Researcher: The target is pyridoxamine 5'-phosphate oxidase: MSRSALQLPLRATEFLTRPDTGVLTTLRGDGTPHAAPVRFTLEATDGLVRVTTRAGARKARNVVAGGPAARVALCQADGFRWITLEGRARVTDDPGRLAEAVRRYTARYGTPPPTPPDLVVVEIAVDRVLSLNL

The starting minibinder is: MEEYLRKLLELLEKIVKSKEEKDEKSFEIPIRPGVVGRARAVKNGNEVRAVATVRAPGFVAAELQIKNVEDLEKAKDNAREFVEFVKGLLQ

Here is the predicted structure of the unmutated complex.
């Protein structure tokens, strides 16, 4: 997996530290979109977005069904200020990667995420960023 | 905006076709009074990334970053989409 730093301006970085949600868009097997608000974290040094969820959730199933080429988009907006992070996504239940996702979530939002027995992480290797008014 | 797009497409082509292991190219041009377009593209081995930014009085900044460019034609399509997006903002 080719992961490298995102070069975000300071104001974009500050926007993404706020404990806001973003809307994650994934594609169903028939190409139709699924969109839902999620809490997420961005590790800018590796260009990696993490979303914790259940393995059975639609967003997780959509990513798995899309295979290695699955692309997703995540947009955080506040009025006319917004940022969209796009990239290829994968799902993992690796204990170390789960622990990292939980740690980062807790740091951003002030509370740990729900941890059901089927907890997984959607990891997005960000390769395209579009923003406005940041 | 036509000149900005032309320079942006040229930048992407030059950086992708660079034979240097590490390379960087950039430009900045006035698009019209109060509107400035910038772009920077960086190559490091097989990794190529680019950032295009437009600043204008009507908005703080519009910015596109693409990295891990897999296909020059896809990068050019992204650039064209970005320019069309910005043109809509400047109307």
């Amino acid at each position: 997996m080719s992961r490298s730093a995102l070069q975000l301006p300071l104001r974009a970085t500050e926007f993404l530290t706020r404990p806001d949600t973003g809307v994650l868009t994934t594609l169903r097997g028939d190409g139709t979109p699924h969109a839902a608000p999620v809490r997420f974290t961005l590790e800018a040094t590796d260009g990696l977005v993490r979303v914790t969820t259940r393995a059975g959730a639609r967003k997780a199933r959509n990513v798995v069904a899309g295979g290695p080429a699955a692309r997703v988009a995540l947009c955080q907006a506040d009025g006319f200020r917004w940022i969209t992070l796009e990239g290829r996504a994968r799902v993992t239940d690796d204990p170390g990667r789960l622990a990292e996702a939980v740690r980062r979530y807790t740091a951003r939002y002030g509370t740990p995420p729900p941890t059901p027995p089927d907890l997984v992480v959607v990891e997005i290797a960000v390769d395209r960023v579009l923003s406005l008014n940041l | 905006m036509e000149e900005y797009l032309r320079k942006l497409l040229e930048l992407l082509e030059k950086i992708v076709k660079s034979k240097e292991e590490k390379d960087e190219k950039s430009f900045e041009i006035p698009i019209r009074p109060g509107v400035v377009g910038r772009a920077r593209a960086v190559k490091n081995g097989n990794e190529v990334r680019a950032v295009a930014t437009v600043r204008a009085p009507g908005f703080v900044a519009a910015e596109l970053q693409i990295k891990n460019v897999e296909d020059l034609e896809k990068a050019k399509d992204n650039a064209r989409e970005f320019v069309e997006f910005v043109k809509g903002l400047l109307q």

Modeller: The structures and binding changes here all come from a model's predictions rather than from measurement.

Researcher: The first mutant has E47->K, A62->P and E63->Q. Binder E47 grazes target S4, A62 grazes target S131 and L132, and E63 pairs backbones with S131. Is the change favourable or unfavourable for predicted binding?

Modeller: Strongly unfavourable, in the prediction, with no reliable placement on the target. Proline lacks a backbone NH and may disrupt the binder's pairing strand, though its effect isn't isolated.

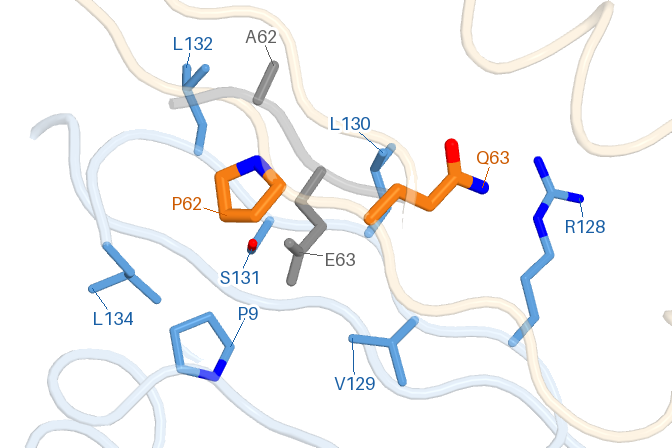
E63->Q and A62->P near target S131 and L132, with old side chains gray, new ones orange and target residues blue. The close-ups each come from a single predicted structure, whose polar contacts are dashed; a bond that most other predictions lack is treated as absent in the text.

Researcher: Binder F59 rests on target L132, and F85 on target W82 and L130. How do F59->Q and F85->K, plus E63->F opposite target S131, look for binding?

Modeller: Poor; predicted binding deteriorates. F63 adds contacts with target L8, P9, A12 and V129, but Q59 leaves L132, and K85 trades W82 for L132. Losing the ring at 59 may outweigh the additions.

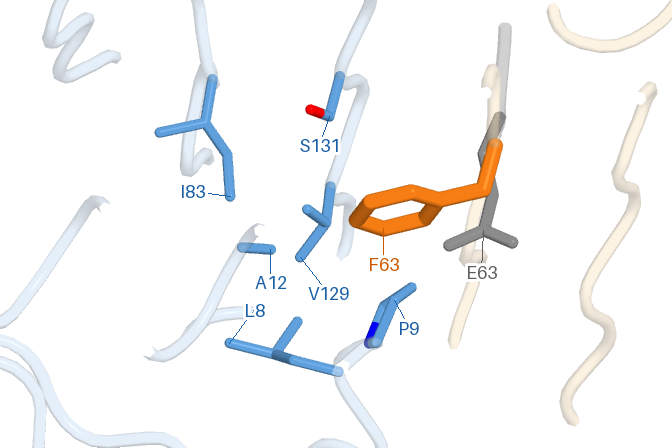
E63->F among target L8, P9, A12, V129 and S131.

Researcher: Is the target predicted to be bound less tightly after A61->L, I66->D and K67->L? A61 pairs with target N133, I66 touches target R128, and K67 hydrogen-bonds to the backbone of target S4 and V126.

Modeller: Yes, less tightly, as modelled. Both leucines keep their backbone pairing, but lysine's side-chain bonds vanish, and D66 only skims target D127. Placing one aspartate near another plausibly hurts.

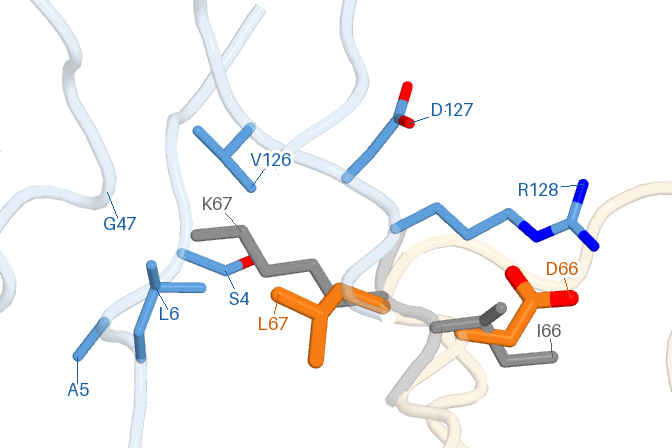
K67->L and I66->D beside target S4, L6, V126, D127 and R128.

Researcher: In which direction do L64->F, F85->D and L89->A push binding? On the target, L64 touches R128 and L130, F85 covers W82 and L130, and L89 meets L132.

Modeller: Sharply downward, by prediction, and no convincing complex emerges. Aspartate and alanine probably cover that hydrophobic patch poorly.

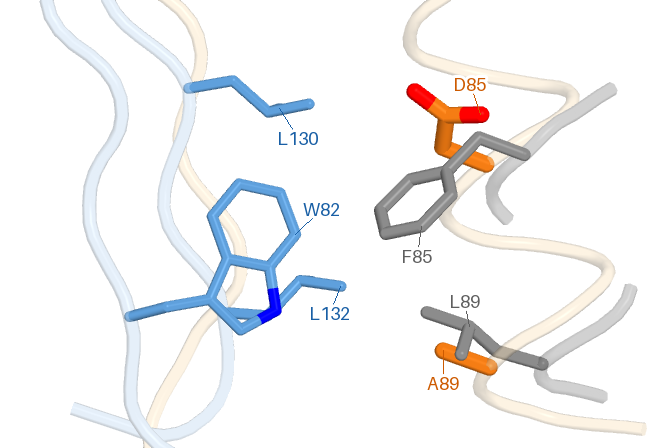
F85->D and L89->A facing target W82, L130 and L132.

Researcher: Would you expect A62->R, K67->F and F85->K to loosen the binder's hold? A62 merely brushes target S131 and L132, K67 engages target S4, L6, V126 and D127, and F85 lies on target W82 and L130.

Modeller: No, the predicted hold tightens greatly, and this becomes the baseline. R62 pairs with target S131, lies against P9 and bonds to Q7's backbone. F67 has no lasting contact, while K85 retains target W82. The pose shifts, so binder residues 60, 62, 64 and 66 now make the backbone pairs instead of 61, 63, 65 and 67. That register may fit better, but no single mutation can take the credit.

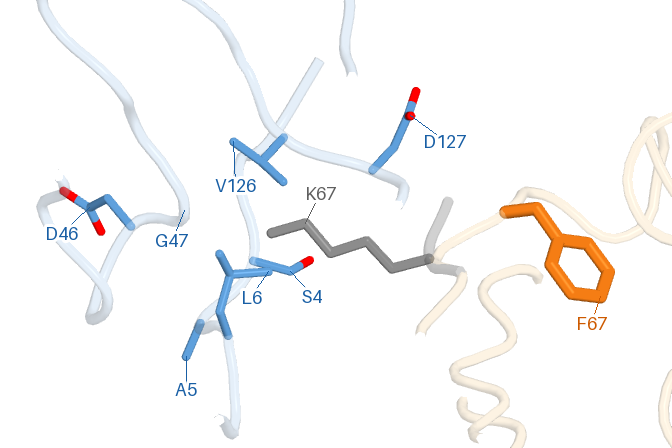
K67->F with target S4, L6, V126 and D127.

Researcher: In this baseline, E47 hydrogen-bonds to target S4, L64 pairs with target V129, and N78 bonds to target R128. Are E47->R, L64->Y and N78->D favourable or unfavourable?

Modeller: Unfavourable for predicted binding. Yet R47 bonds to target S2 and S4, Y64 adds target A5, L6 and Q7, and D78 forms a salt bridge with R128. These contacts don't explain the decline.

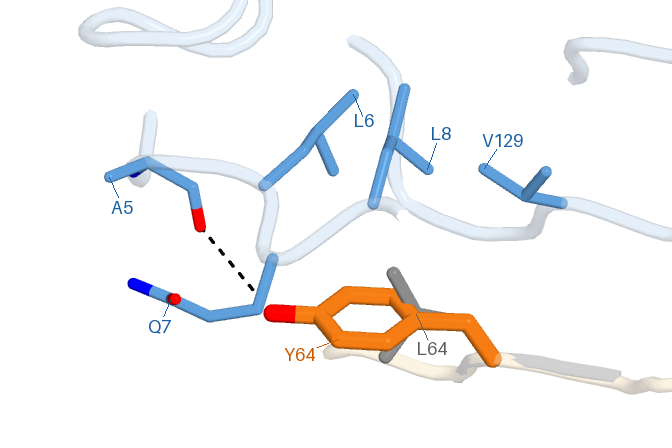
L64->Y beside target A5, L6, Q7 and V129.

Researcher: How do E47->L, R49->T and E63->K look for binding? E47 bonds to target S4, R49 to target A5's backbone, and E63 now forms a salt bridge with target R128.

Modeller: Very poor; modelled binding deteriorates steeply, leaving no dependable pose. The mutations probably remove both hydrogen bonds and set a positive charge against R128.

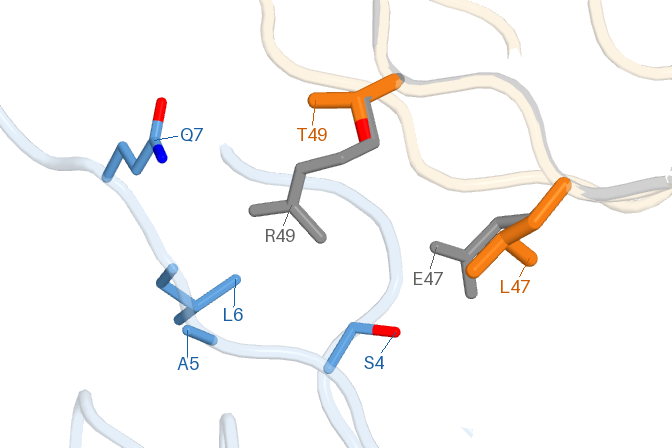
R49->T and E47->L, overlaid on the baseline pose, near target S4 and A5.

Researcher: F59 touches target L132, while V60 and L64 pair with target N133 and V129. Is the target expected to be bound less tightly after F59->E, V60->M and L64->F?

Modeller: Yes, far less tightly, the model predicts, and the binder's position is uncertain. Glutamate is probably a poor partner for L132, and extra bulk along the strand may contribute.

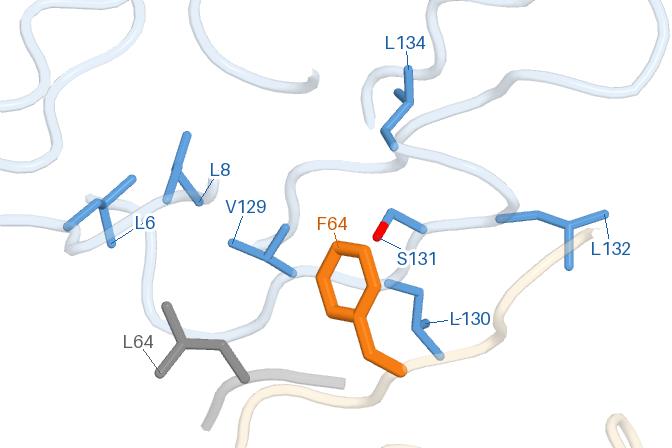
L64->F, superimposed on the baseline pose, near target L6, L8 and V129.

Researcher: Which way do E47->Q, V51->S and G58->E push binding? E47 bonds to target S4, V51 has no persistent target contact, and G58, in a loop, grazes target N133.

Modeller: Upward, in the prediction, making this the baseline. Q47 keeps the S4 bond, so that contact apparently needs no charge. S51 and E58 add no contacts. Elsewhere, binder R62 gains a bond to target L134's backbone, and N78 loses one to target R128. The contacts leave the cause unclear.

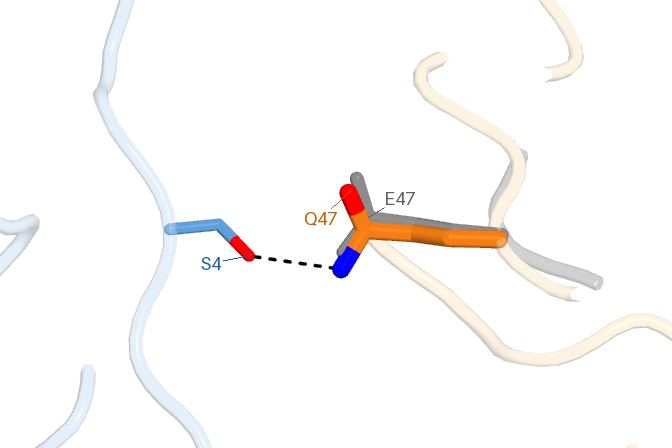
E47->Q next to target S4.

Researcher: Would you expect R49->T, R62->F and L64->P to loosen the hold? R49 bonds to target A5, R62 engages target P9, S131 and L134, and L64 pairs with target V129.

Modeller: Yes, the computed hold loosens greatly, with no trustworthy pose. Proline cannot donate a backbone hydrogen bond to V129, and losing both arginines likely compounds the damage.

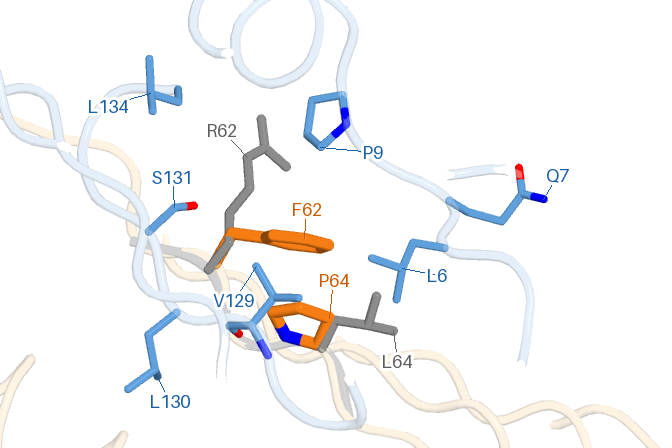
R62->F and L64->P, laid over the baseline pose, near target P9, V129, S131 and L134.

Researcher: Are L64->F, K74->E and F82->L favourable or unfavourable? L64 sits on target V129. In the binder's helix, K74 lies near the like-charged target R71, and F82 skims target R128 and L130.

Modeller: Unfavourable, in the prediction. F64 adds target L6 and Q7, E74 makes no stable contact, and L82 grazes L130. Binder N78 loses its backbone hydrogen bond with R128, so perhaps the helix sits less well, despite the relieved repulsion.

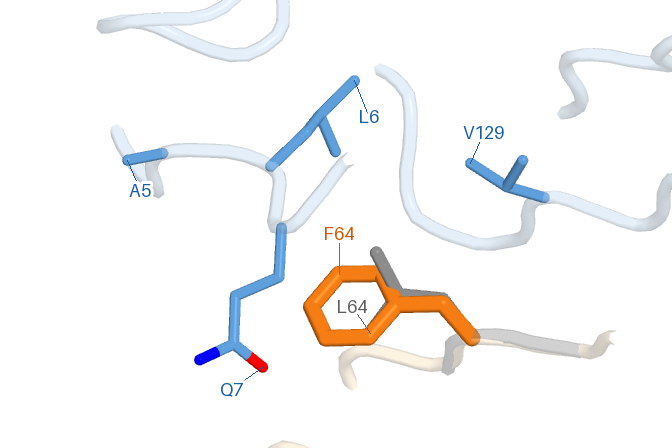
L64->F alongside target L6, Q7 and V129.

Researcher: R49 bonds to target A5, F59 meets target L132, and I66 touches target S4 and pairs with D127. How do R49->A, F59->W and I66->Y look?

Modeller: Poor; computed binding weakens. W59 keeps L132 and Y66 adds target L6 and Q7, but A49 loses contact and binder Q47 releases S4. Those polar links may matter more than added aromatic surface.

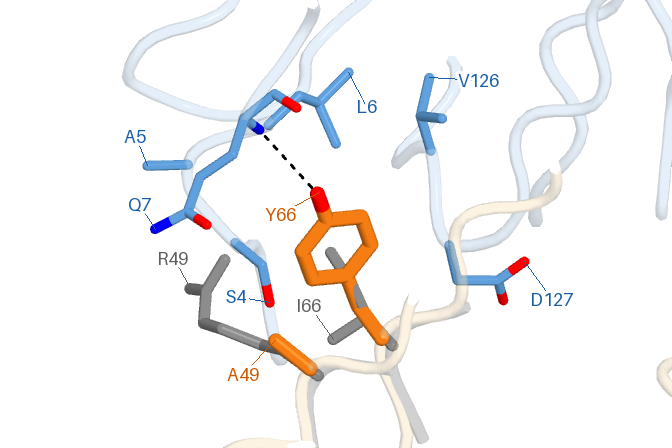
I66->Y and R49->A near target S4, A5, L6, Q7 and D127.

Researcher: Is the target predicted to be held less tightly after I66->R, N78->S and F82->E? I66 contacts target S4 and D127, N78 leans on target R128, and F82 brushes R128 and L130.

Modeller: Yes, much less tightly, according to the model, which settles on no clear arrangement. Serine may be too short to support R128, and charges replacing two hydrophobic residues could disturb the binder's own packing.

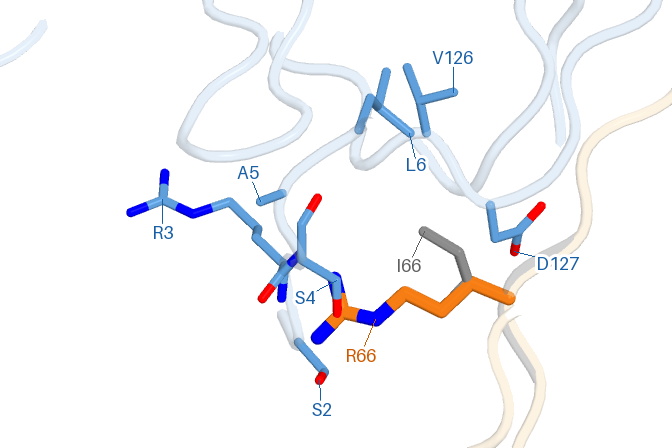
I66->R, placed on the baseline pose, near target S4, L6 and D127.

Researcher: R62 contacts target P9, S131 and L134, while binder E63 and E81 both form salt bridges with target R128. In which direction do R62->Q, E63->R and E81->K push binding?

Modeller: Steeply downward, as modelled. Q62 keeps only the S131 pairing, R63 puts positive charge beside R128, and K81 disengages. Reversing both charges around that arginine is a likely cause, alongside the losses at 62.

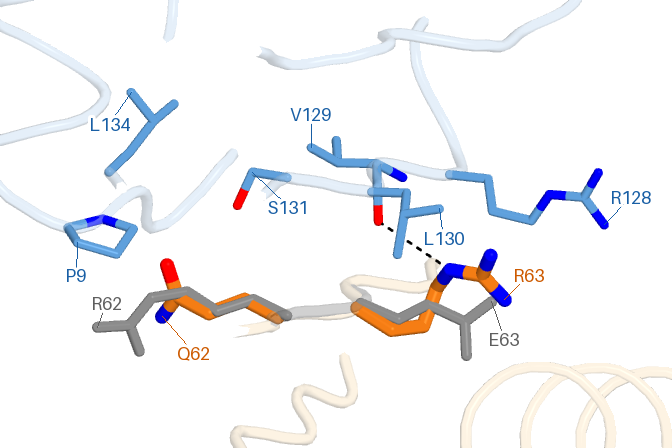
R62->Q and E63->R with target P9, R128, S131 and L134.

Researcher: Would you expect E63->K, N78->S and K85->L to loosen the hold? E63 and N78 contact target R128, and K85 rests on target W82.

Modeller: Yes, it is predicted to loosen. K63 only grazes target V129 and L130, S78 loses contact, and L85 moves to L130. Binder E81's salt bridge also disappears, again suggesting that R128 needs its partners.

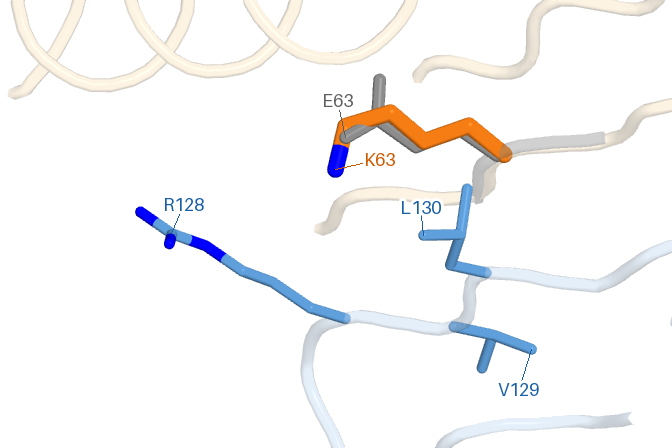
E63->K beside target R128, V129 and L130.

Researcher: V60 pairs with target N133, A61 brushes target S131 and L132, and N78 contacts target R128. Are V60->N, A61->V and N78->E favourable or unfavourable?

Modeller: Strongly unfavourable in the prediction, with no well-defined complex. Asparagine suits a strand less than valine does and may weaken the pairing, though either other mutation could contribute.

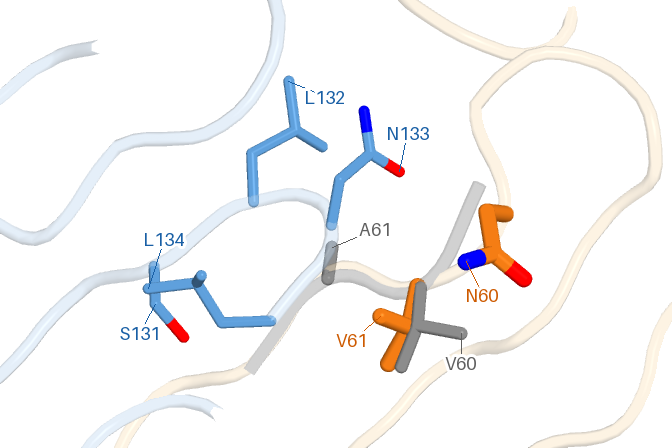
V60->N and A61->V near target S131, L132 and N133.

Researcher: Which design comes out best overall?

Modeller: The one carrying A62->R, K67->F and F85->K, followed by E47->Q, V51->S and G58->E. It has a confidently modelled interface and is predicted to bind far better than the start: MEEYLRKLLELLEKIVKSKEEKDEKSFEIPIRPGVVGRARAVKNGNQVRASATVRAPEFVARELQIFNVEDLEKAKDNAREFVEKVKGLLQ

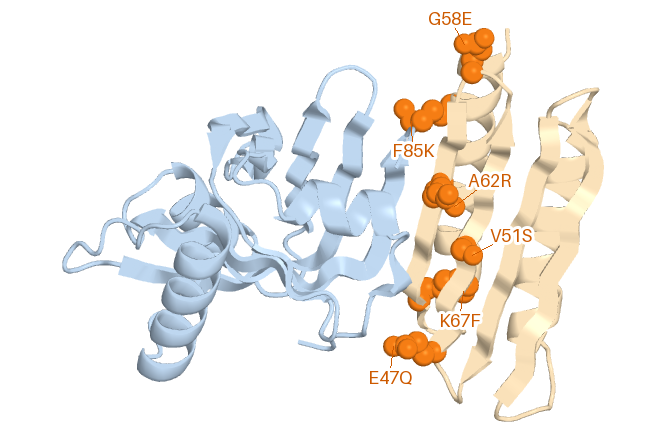
The whole final complex, with the target pale blue, the binder pale orange and side chains that differ from the start as orange spheres.

Researcher: What does this target want from a binder?

Modeller: The predictions favour a strand whose residues 60, 62, 64 and 66 pair with target N133, S131, V129 and D127. Valine, leucine and isoleucine suit 60, 64 and 66, while arginine at 62 also reaches target P9 and L134. They favour surrounding target R128 with acidic E63 and E81 and neutral N78. Binder F59 covers target L132, K85 lies against target W82, and polar Q47 and R49 hydrogen-bond to target S4 and A5.

Because the mutations come in groups, individual preferences remain inferences. The predictions argue against proline in the pairing strand, positive charge facing R128, polar residues at 59 and short side chains at 49. Aromatics at 64 or 66 can add contacts, yet every mutant carrying one is predicted to bind worse.